The target is a DUF222 domain-containing protein from an unclassified Mycobacterium.

Target sequence: MGITPDLNALLERLRDVAVTDDMSRDDAVAAMTCVMKLRNVIDHLAAMLTGALDRRGVAAAQGQTPRELLMALGCAPSVAERFIRVSGALPALPTLAAHAADGAISGEHVDAIVKGINHIQARAPGPVDEAARFAQVTDLLG

Starting minibinder sequence: SREEAKKRALMQLEAHLAVLAFYLEKVKNKGESGLMSPEEAEEEIKQLKEKMREVIKEIERVEAQ

Predicted starting complex, target first:
């Protein structure tokens, strides 16, 4: 049994979730926290599936770029580009991948790290300035 | 090659540092918004900064090789 039946069952469950006018402040915060974690996990799954589609040559077999394939499957252009970048980079970054799989970090932050890691490596000669390094990394994360 | 292995190791360490910086900003924001007590946030910030220093020292060691 493939993963698609499990994904469809989750979709059906999510369709039943209601945001009501009488939801307490604390319940709304807790629900948003859960929604953000779910979103992060789903973004990671999409990046993993993007890699799986690439390894199987799905886009190439149809004369398409990976971006064109993902857009045909429903991604906005910028979202498709993110999934492609992240899927290509994560095999070399197992610690980052583990945090993304846990839903602890958003797909957007994962992408910012992937884009920025080469820029983070720039250094001045001489003794290491921890504060400058810390600020550089923080700035790249926005 | 030796240079390629060094570059890969540095990439992994830089990504780890960036994850820690992200968590640091997240904890700061939770403390400021009241979603975490100031005492908890302060302790977690301290722990995250210490881990970041350790990663920075490892980057230095690898770069010096």
């Amino acid at each position: 049994m493939g993963i698609t039946p499990d994904l469809n069952a989750l979709l059906e469950r999510l369709r039943d979730v209601a945001v009501t006018d009488d939801m307490s402040r604390d319940d709304a915060v807790a629900a948003m926290t859960c929604v953000m974690k779910l979103r992060n996990v789903i973004d990671h799954l999409a990046a993993m599936l993007t890699g799986a589609l690439d390894r199987r040559g799905v886009a190439a077999a149809q004369g398409q770029t990976p971006r064109e394939l993902l857009m045909a499957l429903g991604c906005a252009p910028s979202v498709a580009e993110r999934f492609i970048r992240v899927s290509g980079a994560l095999p070399a970054l197992p610690t980052l991948a583990a945090h993304a799989a846990d839903g602890a970090i958003s797909g957007e932050h994962v992408d910012a790290i992937v884009k920025g890691i080469n820029h983070i490596q720039a250094r001045a000669p001489g003794p290491v300035d921890e504060a400058a390094r810390f600020a550089q990394v923080t700035d790249l994360l926005g | 090659s030796r240079e390629e292995a060094k570059k890969r190791a540095l990439m992994q360490l830089e990504a780890h540092l960036a994850v820690l910086a992200f968590y640091l900003e997240k904890v700061k924001n939770k403390g400021e918004s009241g979603l975490m007590s100031p005492e908890e946030a302060e302790e977690e910030i301290k722990q995250l900064k210490e881990k970041m220093r350790e990663v920075i020292k490892e980057i230095e060691r690898v770069e010096a090789q």

All structures and binding effects described here are predicted by computation, not measured in the laboratory.

## Variant 1: A15F

The starting design is the first template. The swap A15F puts an aromatic ring on binder helix 1, where alanine only grazes the target's L93, I113 and I117.

The result is a large predicted loss, and A15 stays. The binder can no longer be placed on the target with confidence, so there are no new contacts to read. Probably the helix lies so close to these hydrophobic residues that a methyl group fits and a ring does not.

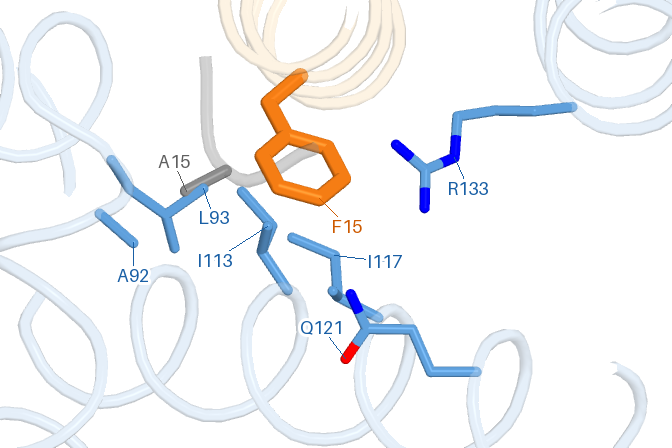
The A15F swap near target L93, I113 and I117, with the old side chain in gray, the new one in orange and target residues in blue. Each close-up shows one of several predicted models, with close polar atoms joined by dashes; the text goes by what most predictions agree on, which may be fewer bonds.

## Variant 2: Q12E

Q12E exchanges an amide for a carboxylate of nearly the same shape on helix 1. The glutamine makes only faint contact with the target's A92 and L93.

This swap is predicted to boost binding, and it enters the template. E12 rests against target P94 and T95 and hydrogen bonds to both the backbone and the side chain of T95. These residues begin a target helix, where exposed backbone NH groups tend to welcome a negative charge, which may explain the preference.

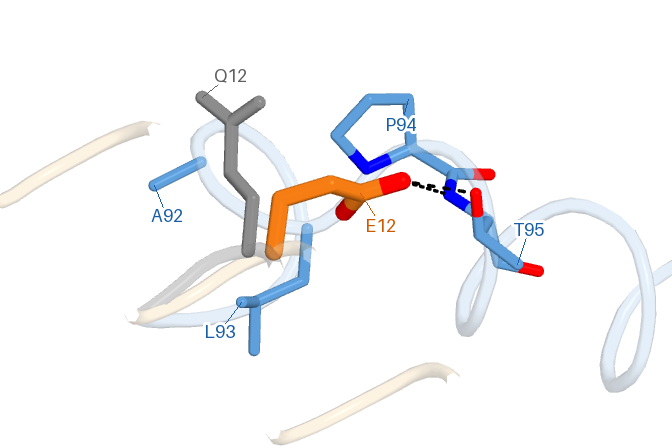
The Q12E swap beside target A92, L93, P94 and T95.

## Variant 3: K26R

Farther along helix 1, K26 just brushes the target's A104. K26R keeps the positive charge but spreads it over a guanidinium group.

The variant comes out ahead in the prediction and becomes the template. R26 hydrogen bonds to the backbone of target A104, while binder V19 loses contact with target L96. Arginine's longer reach and additional donors likely help it meet a carbonyl that lysine misses.

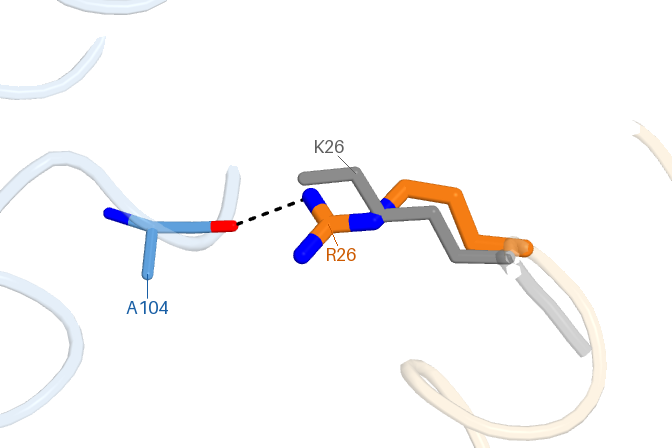
The K26R swap next to target A104.

## Variant 4: Y23E/M52F

Y23E/M52F changes both helices. On helix 1, Y23 lies against the target's H99 and A104 and hydrogen bonds to H99. On helix 2, M52 leans on target F134.

Together the swaps are predicted to diminish binding, so neither is kept. E23 still hydrogen bonds to H99 but gives up the ring's packing, and F52 contacts target R133 and F134. Elsewhere, binder V19 and I56 pick up target L96 and V128, respectively, and binder E63 loses a salt bridge to target R133. The missing tyrosine ring is a plausible cause, though this variant cannot separate the swaps.

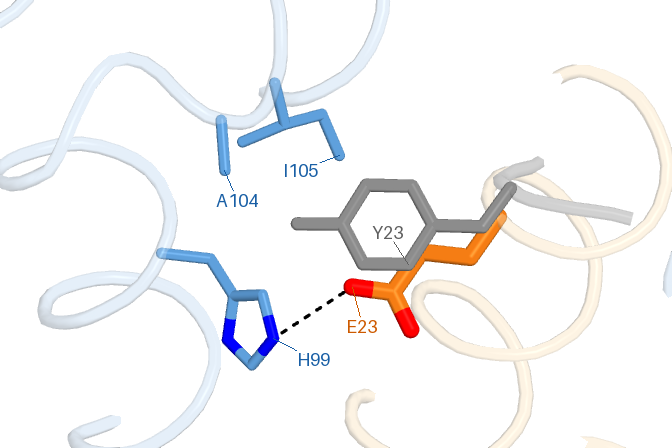
The Y23E swap with target H99, A104 and I105.

## Variant 5: V19I

V19, on helix 1, sits against the target's H99. V19I adds a carbon while keeping the branch next to the backbone.

Predicted binding is essentially unchanged, and the template keeps valine. I19 reaches target T95 and L96 as well as H99. The wider contact brings no evident benefit, a reminder that touching more residues need not mean fitting better.

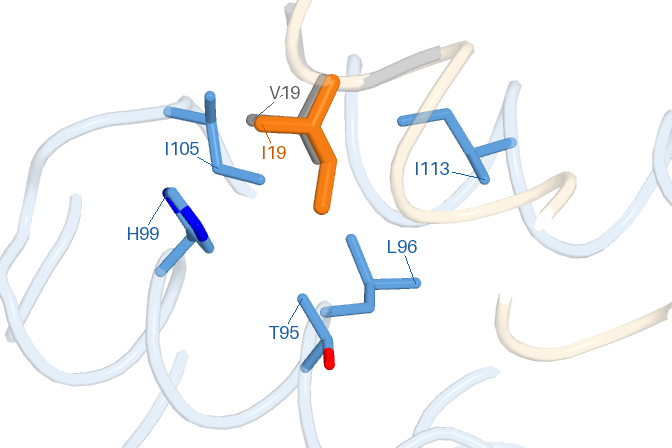
The V19I swap among target T95, L96, H99 and I105.

## Variant 6: R26K/M52Q

R26K/M52Q restores lysine where arginine hydrogen bonds to the backbone of target A104, and places a polar amide where methionine meets target F134.

The pair comes out behind in the prediction, leaving the template as it is. K26 hardly reaches A104, and Q52 finds no stable partner, although binder V19 regains target L96. Undoing the favorable arginine swap probably accounts for at least part of the loss. Removing a nonpolar neighbor of F134 may add to it, but that effect is not isolated.

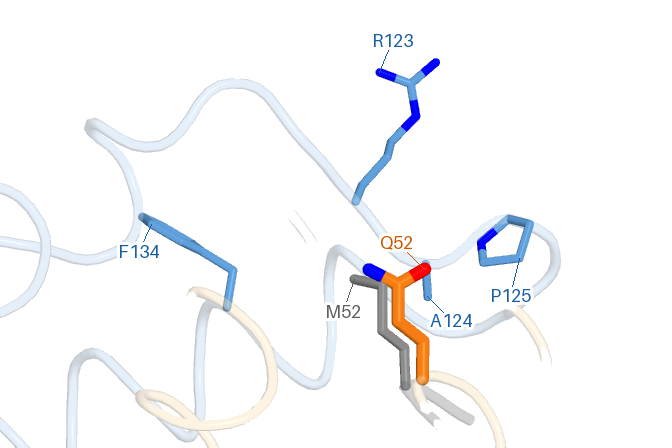
The M52Q swap with target R123, A124, P125 and F134.

## Variant 7: E12L

In the template, E12 nestles against the target's L93, P94 and T95 and hydrogen bonds to the backbone and hydroxyl of T95. E12L makes this side chain purely hydrophobic.

The swap is predicted to diminish binding sharply, and glutamate stays. No reliable bound arrangement emerges. Leucine cannot accept hydrogen bonds and might cover the polar groups of T95 without satisfying them. Taken with the glutamine comparison, this suggests that the site favors a strong acceptor.

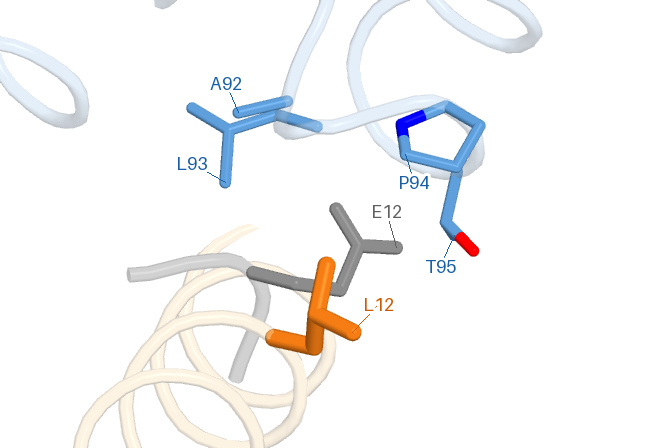
The E12L swap near target L93, P94 and T95.

## Variant 8: R53H

On helix 2, R53 lies alongside the target's E130 and forms a salt bridge with it. R53H substitutes a shorter, mostly uncharged ring.

The prediction is about level, so R53 remains. H53 still contacts E130 and now hydrogen bonds to it. One polar interaction apparently stands in for the other, which suggests that the salt bridge itself is dispensable.

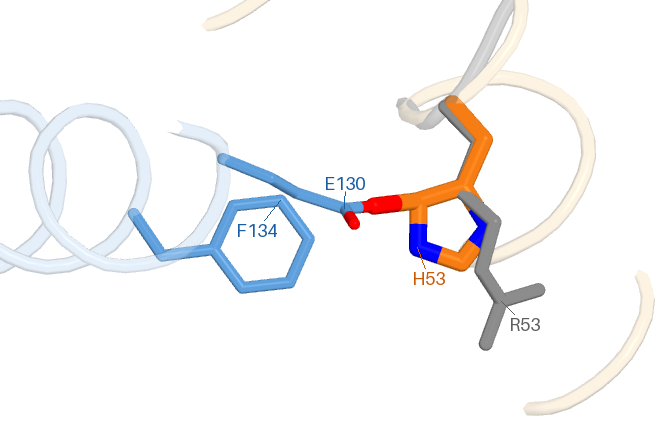
The R53H swap beside target E130 and F134.

## Variant 9: F22V

F22 extends from helix 1 onto the target's I105 and H109. F22V trades its ring for a small branched side chain.

This is a predicted gain, and V22 joins the template. Valine keeps both neighbors and adds target L141, while binder E12 loses its contact with target L93. A smaller residue reaching an extra partner suggests that the ring was holding the helix slightly away from this surface.

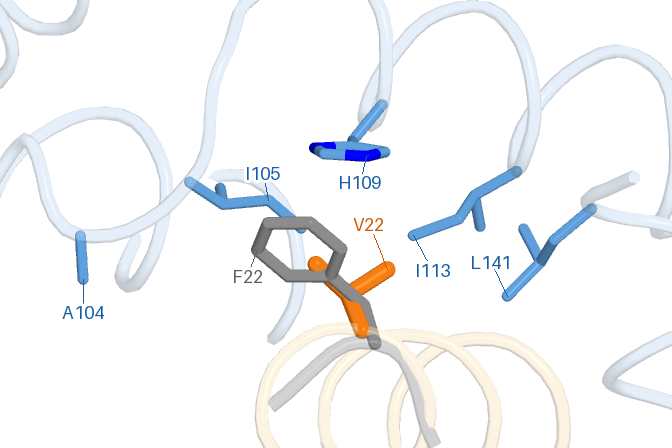
The F22V swap among target I105, H109, I113 and L141.

## Variant 10: A18G

A18G removes the methyl group with which A18, on helix 1, touches the target's I113.

Neither a gain nor a loss is predicted, and alanine is retained. G18 has only glancing contact with target I113, V137 and L141. Binder I56 also loses target E130, and binder E63 loses its salt bridge to target R133. These contacts seem to matter little here, and even glycine's usual cost to helix stability does not show in the outcome.

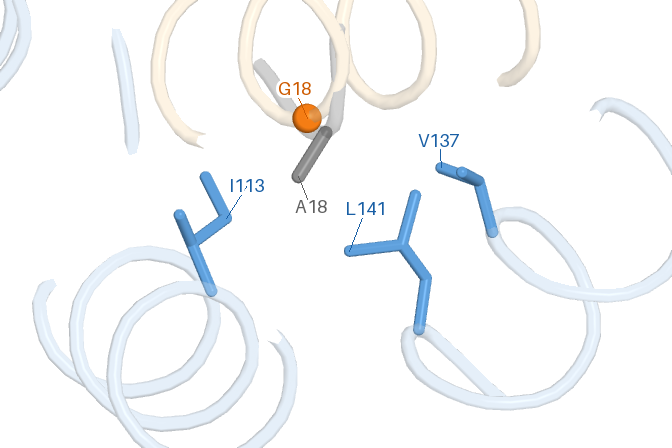
The A18G swap facing target I113, V137 and L141.

## Variant 11: K7R

Early in helix 1, K7 skims the target's Q121. K7R lengthens the side chain and preserves its charge.

Predicted binding holds steady, so the swap is not carried forward. R7 makes a hydrogen bond with Q121 that involves the backbone. Binder E12 regains target L93, while the salt bridge from binder E63 to target R133 disappears. These changes may offset one another, or each may simply be minor.

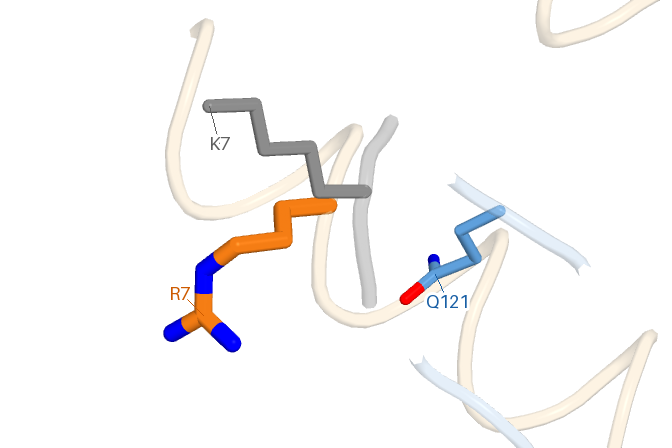
The K7R swap next to target Q121.

## Variant 12: Y23M

Y23M, made alone, puts a flexible nonpolar chain in place of the tyrosine that covers target H99 and A104 and hydrogen bonds to H99.

The variant comes out far behind in the prediction, and Y23 stays. M23 still touches H99, but both the hydrogen bond and the A104 contact are gone. Tyrosine probably suits the site because it combines a broad ring with a polar tip. Methionine offers only some packing, and glutamate, in the earlier paired swap, offers only the hydrogen bond.

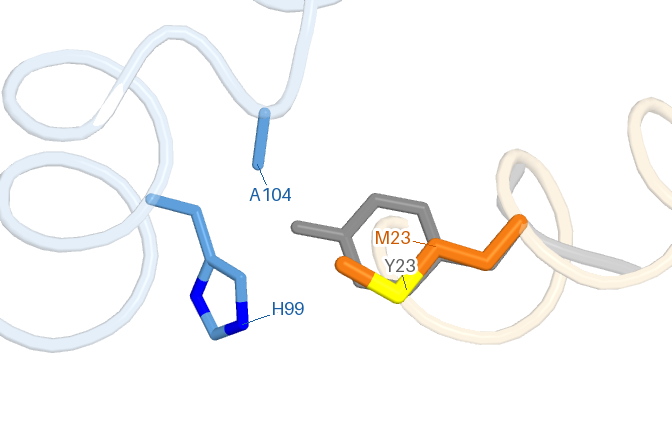
The Y23M swap beside target H99 and A104.

## Variant 13: M52Y

M52Y brings a hydroxyl-bearing ring to the helix 2 position where methionine rests on the target's F134.

The prediction barely moves, and the template keeps methionine. Y52 contacts target E130 and F134 and hydrogen bonds to the F134 backbone. Binder A21 and L24 also gain contact with F134, and binder E14 with target I117, but binder L17 loses target V137. There appears to be room for a ring here, though the added contacts yield no net advantage.

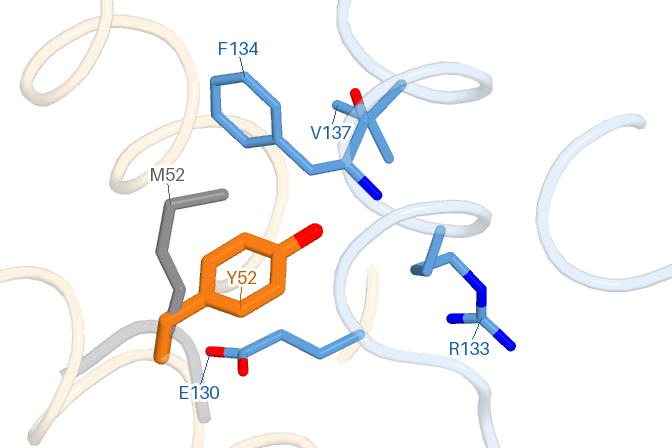
The M52Y swap with target E130, R133, F134 and V137.

## Variant 14: M11A/E60K

M11A/E60K trims a side chain on helix 1 and reverses a charge on helix 2. In the template, M11 lies across the target's L93, I117 and Q121, while E60 only grazes target P127 and V128.

The pair ties with the template in the prediction and is not adopted. A11 keeps just a trace of the methionine's contacts, and K60 brushes target V128 and D129. Either both original side chains contribute little, or the swaps have opposing effects.

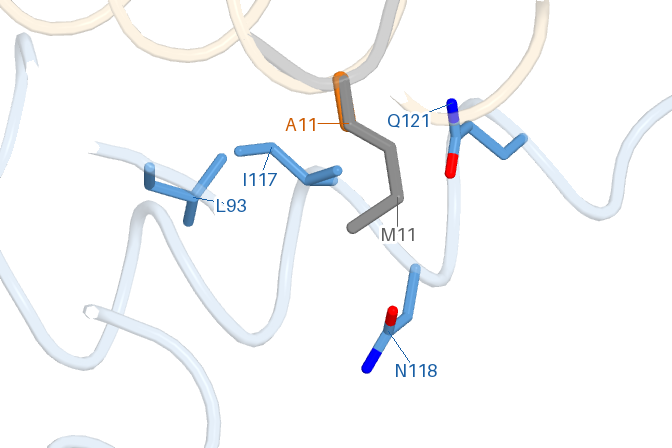
The M11A swap near target L93, I117, N118 and Q121.

## Variant 15: M11A/V19L

M11A/V19L makes both swaps on helix 1. It again shortens the methionine that touches target L93, I117 and Q121, and puts leucine where valine meets target H99.

The combination is predicted to boost binding, and both swaps enter the template. L19 contacts target I105 as well as H99, while A11 scarcely touches the target. Binder E12 and A15 now settle against target L93, although E12 no longer packs against target T95 and binder I56 loses target E130.

Leucine branches farther from the backbone than valine or isoleucine, which may help it reach I105. The smaller residue at position 11 may also let the helix approach L93. Neither swap is tested alone, so the credit belongs to the pair.

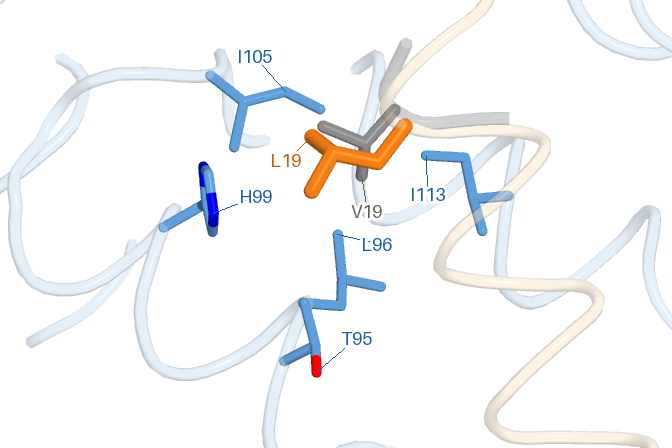
The V19L swap among target L96, H99, I105 and I113.

## Variant 16: E60K

E60K now reverses the helix 2 charge by itself. In the current template, E60 rests against the target's V128.

Predicted binding is about the same, and E60 stays. The binder shifts on the target, however, bringing K60 against target F134. Binder E25 gains target L140, and binder K49 and M52 gain target L141. Meanwhile binder E14 leaves target I120, and binder V22 leaves target I105 and L141. The new contacts may compensate for the old, so an unchanged outcome can conceal a changed interface.

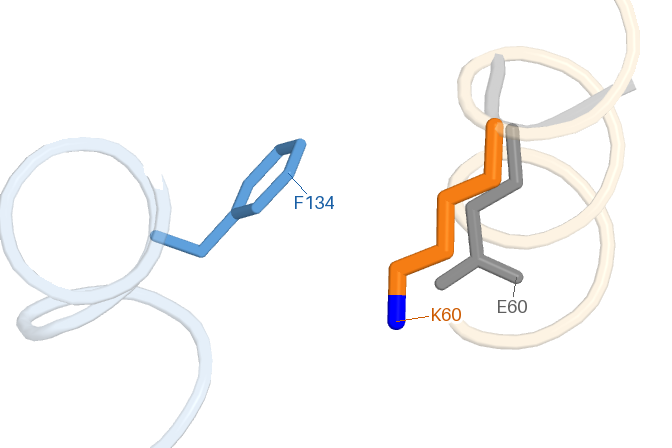
The E60K swap beside target F134, with the old binder laid onto the new pose.

## The resulting design

The best design overall is variant 15, which carries M11A/Q12E/V19L/F22V/K26R and shows a large predicted gain over the start, with a confidently modelled interface.

Final sequence: SREEAKKRALAELEAHLALLAVYLERVKNKGESGLMSPEEAEEEIKQLKEKMREVIKEIERVEAQ

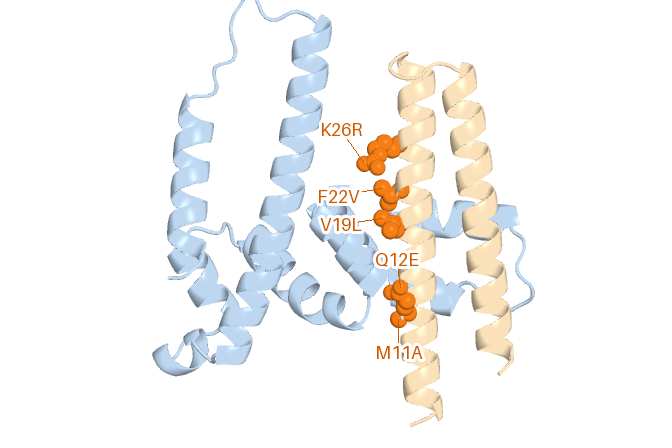
The whole final complex, with the target in pale blue, the binder in pale orange and the side chains that differ from the start as orange spheres.

## What this target wants

The predictions favor a binder whose first helix carries most of the interface, with polar anchors on either side of a compact nonpolar middle. At one end, glutamate at position 12 accepts hydrogen bonds from target T95. At the other, tyrosine at 23 offers both a ring and a hydrogen bond to target H99, and arginine at 26 reaches the backbone of target A104.

Between these anchors, fit appears to matter more than bulk. The favored binder has alanine at 15 against target L93 and valine at 22 against target I105, H109 and L141, along with leucine at 19 paired with alanine at 11. Binder E14, H16, L17 and A21 also contact the target, but their preferences are untested.

Helix 2 covers the target's V128, E130, R133 and F134 and looks more tolerant. Methionine or tyrosine serves at binder position 52, and arginine or histidine at 53, while lysine at 60 brings no predicted benefit and can shift the binder. The predictions argue most strongly against a bulky ring at 15, a hydrophobic replacement for the glutamate at 12, and giving up the tyrosine at 23.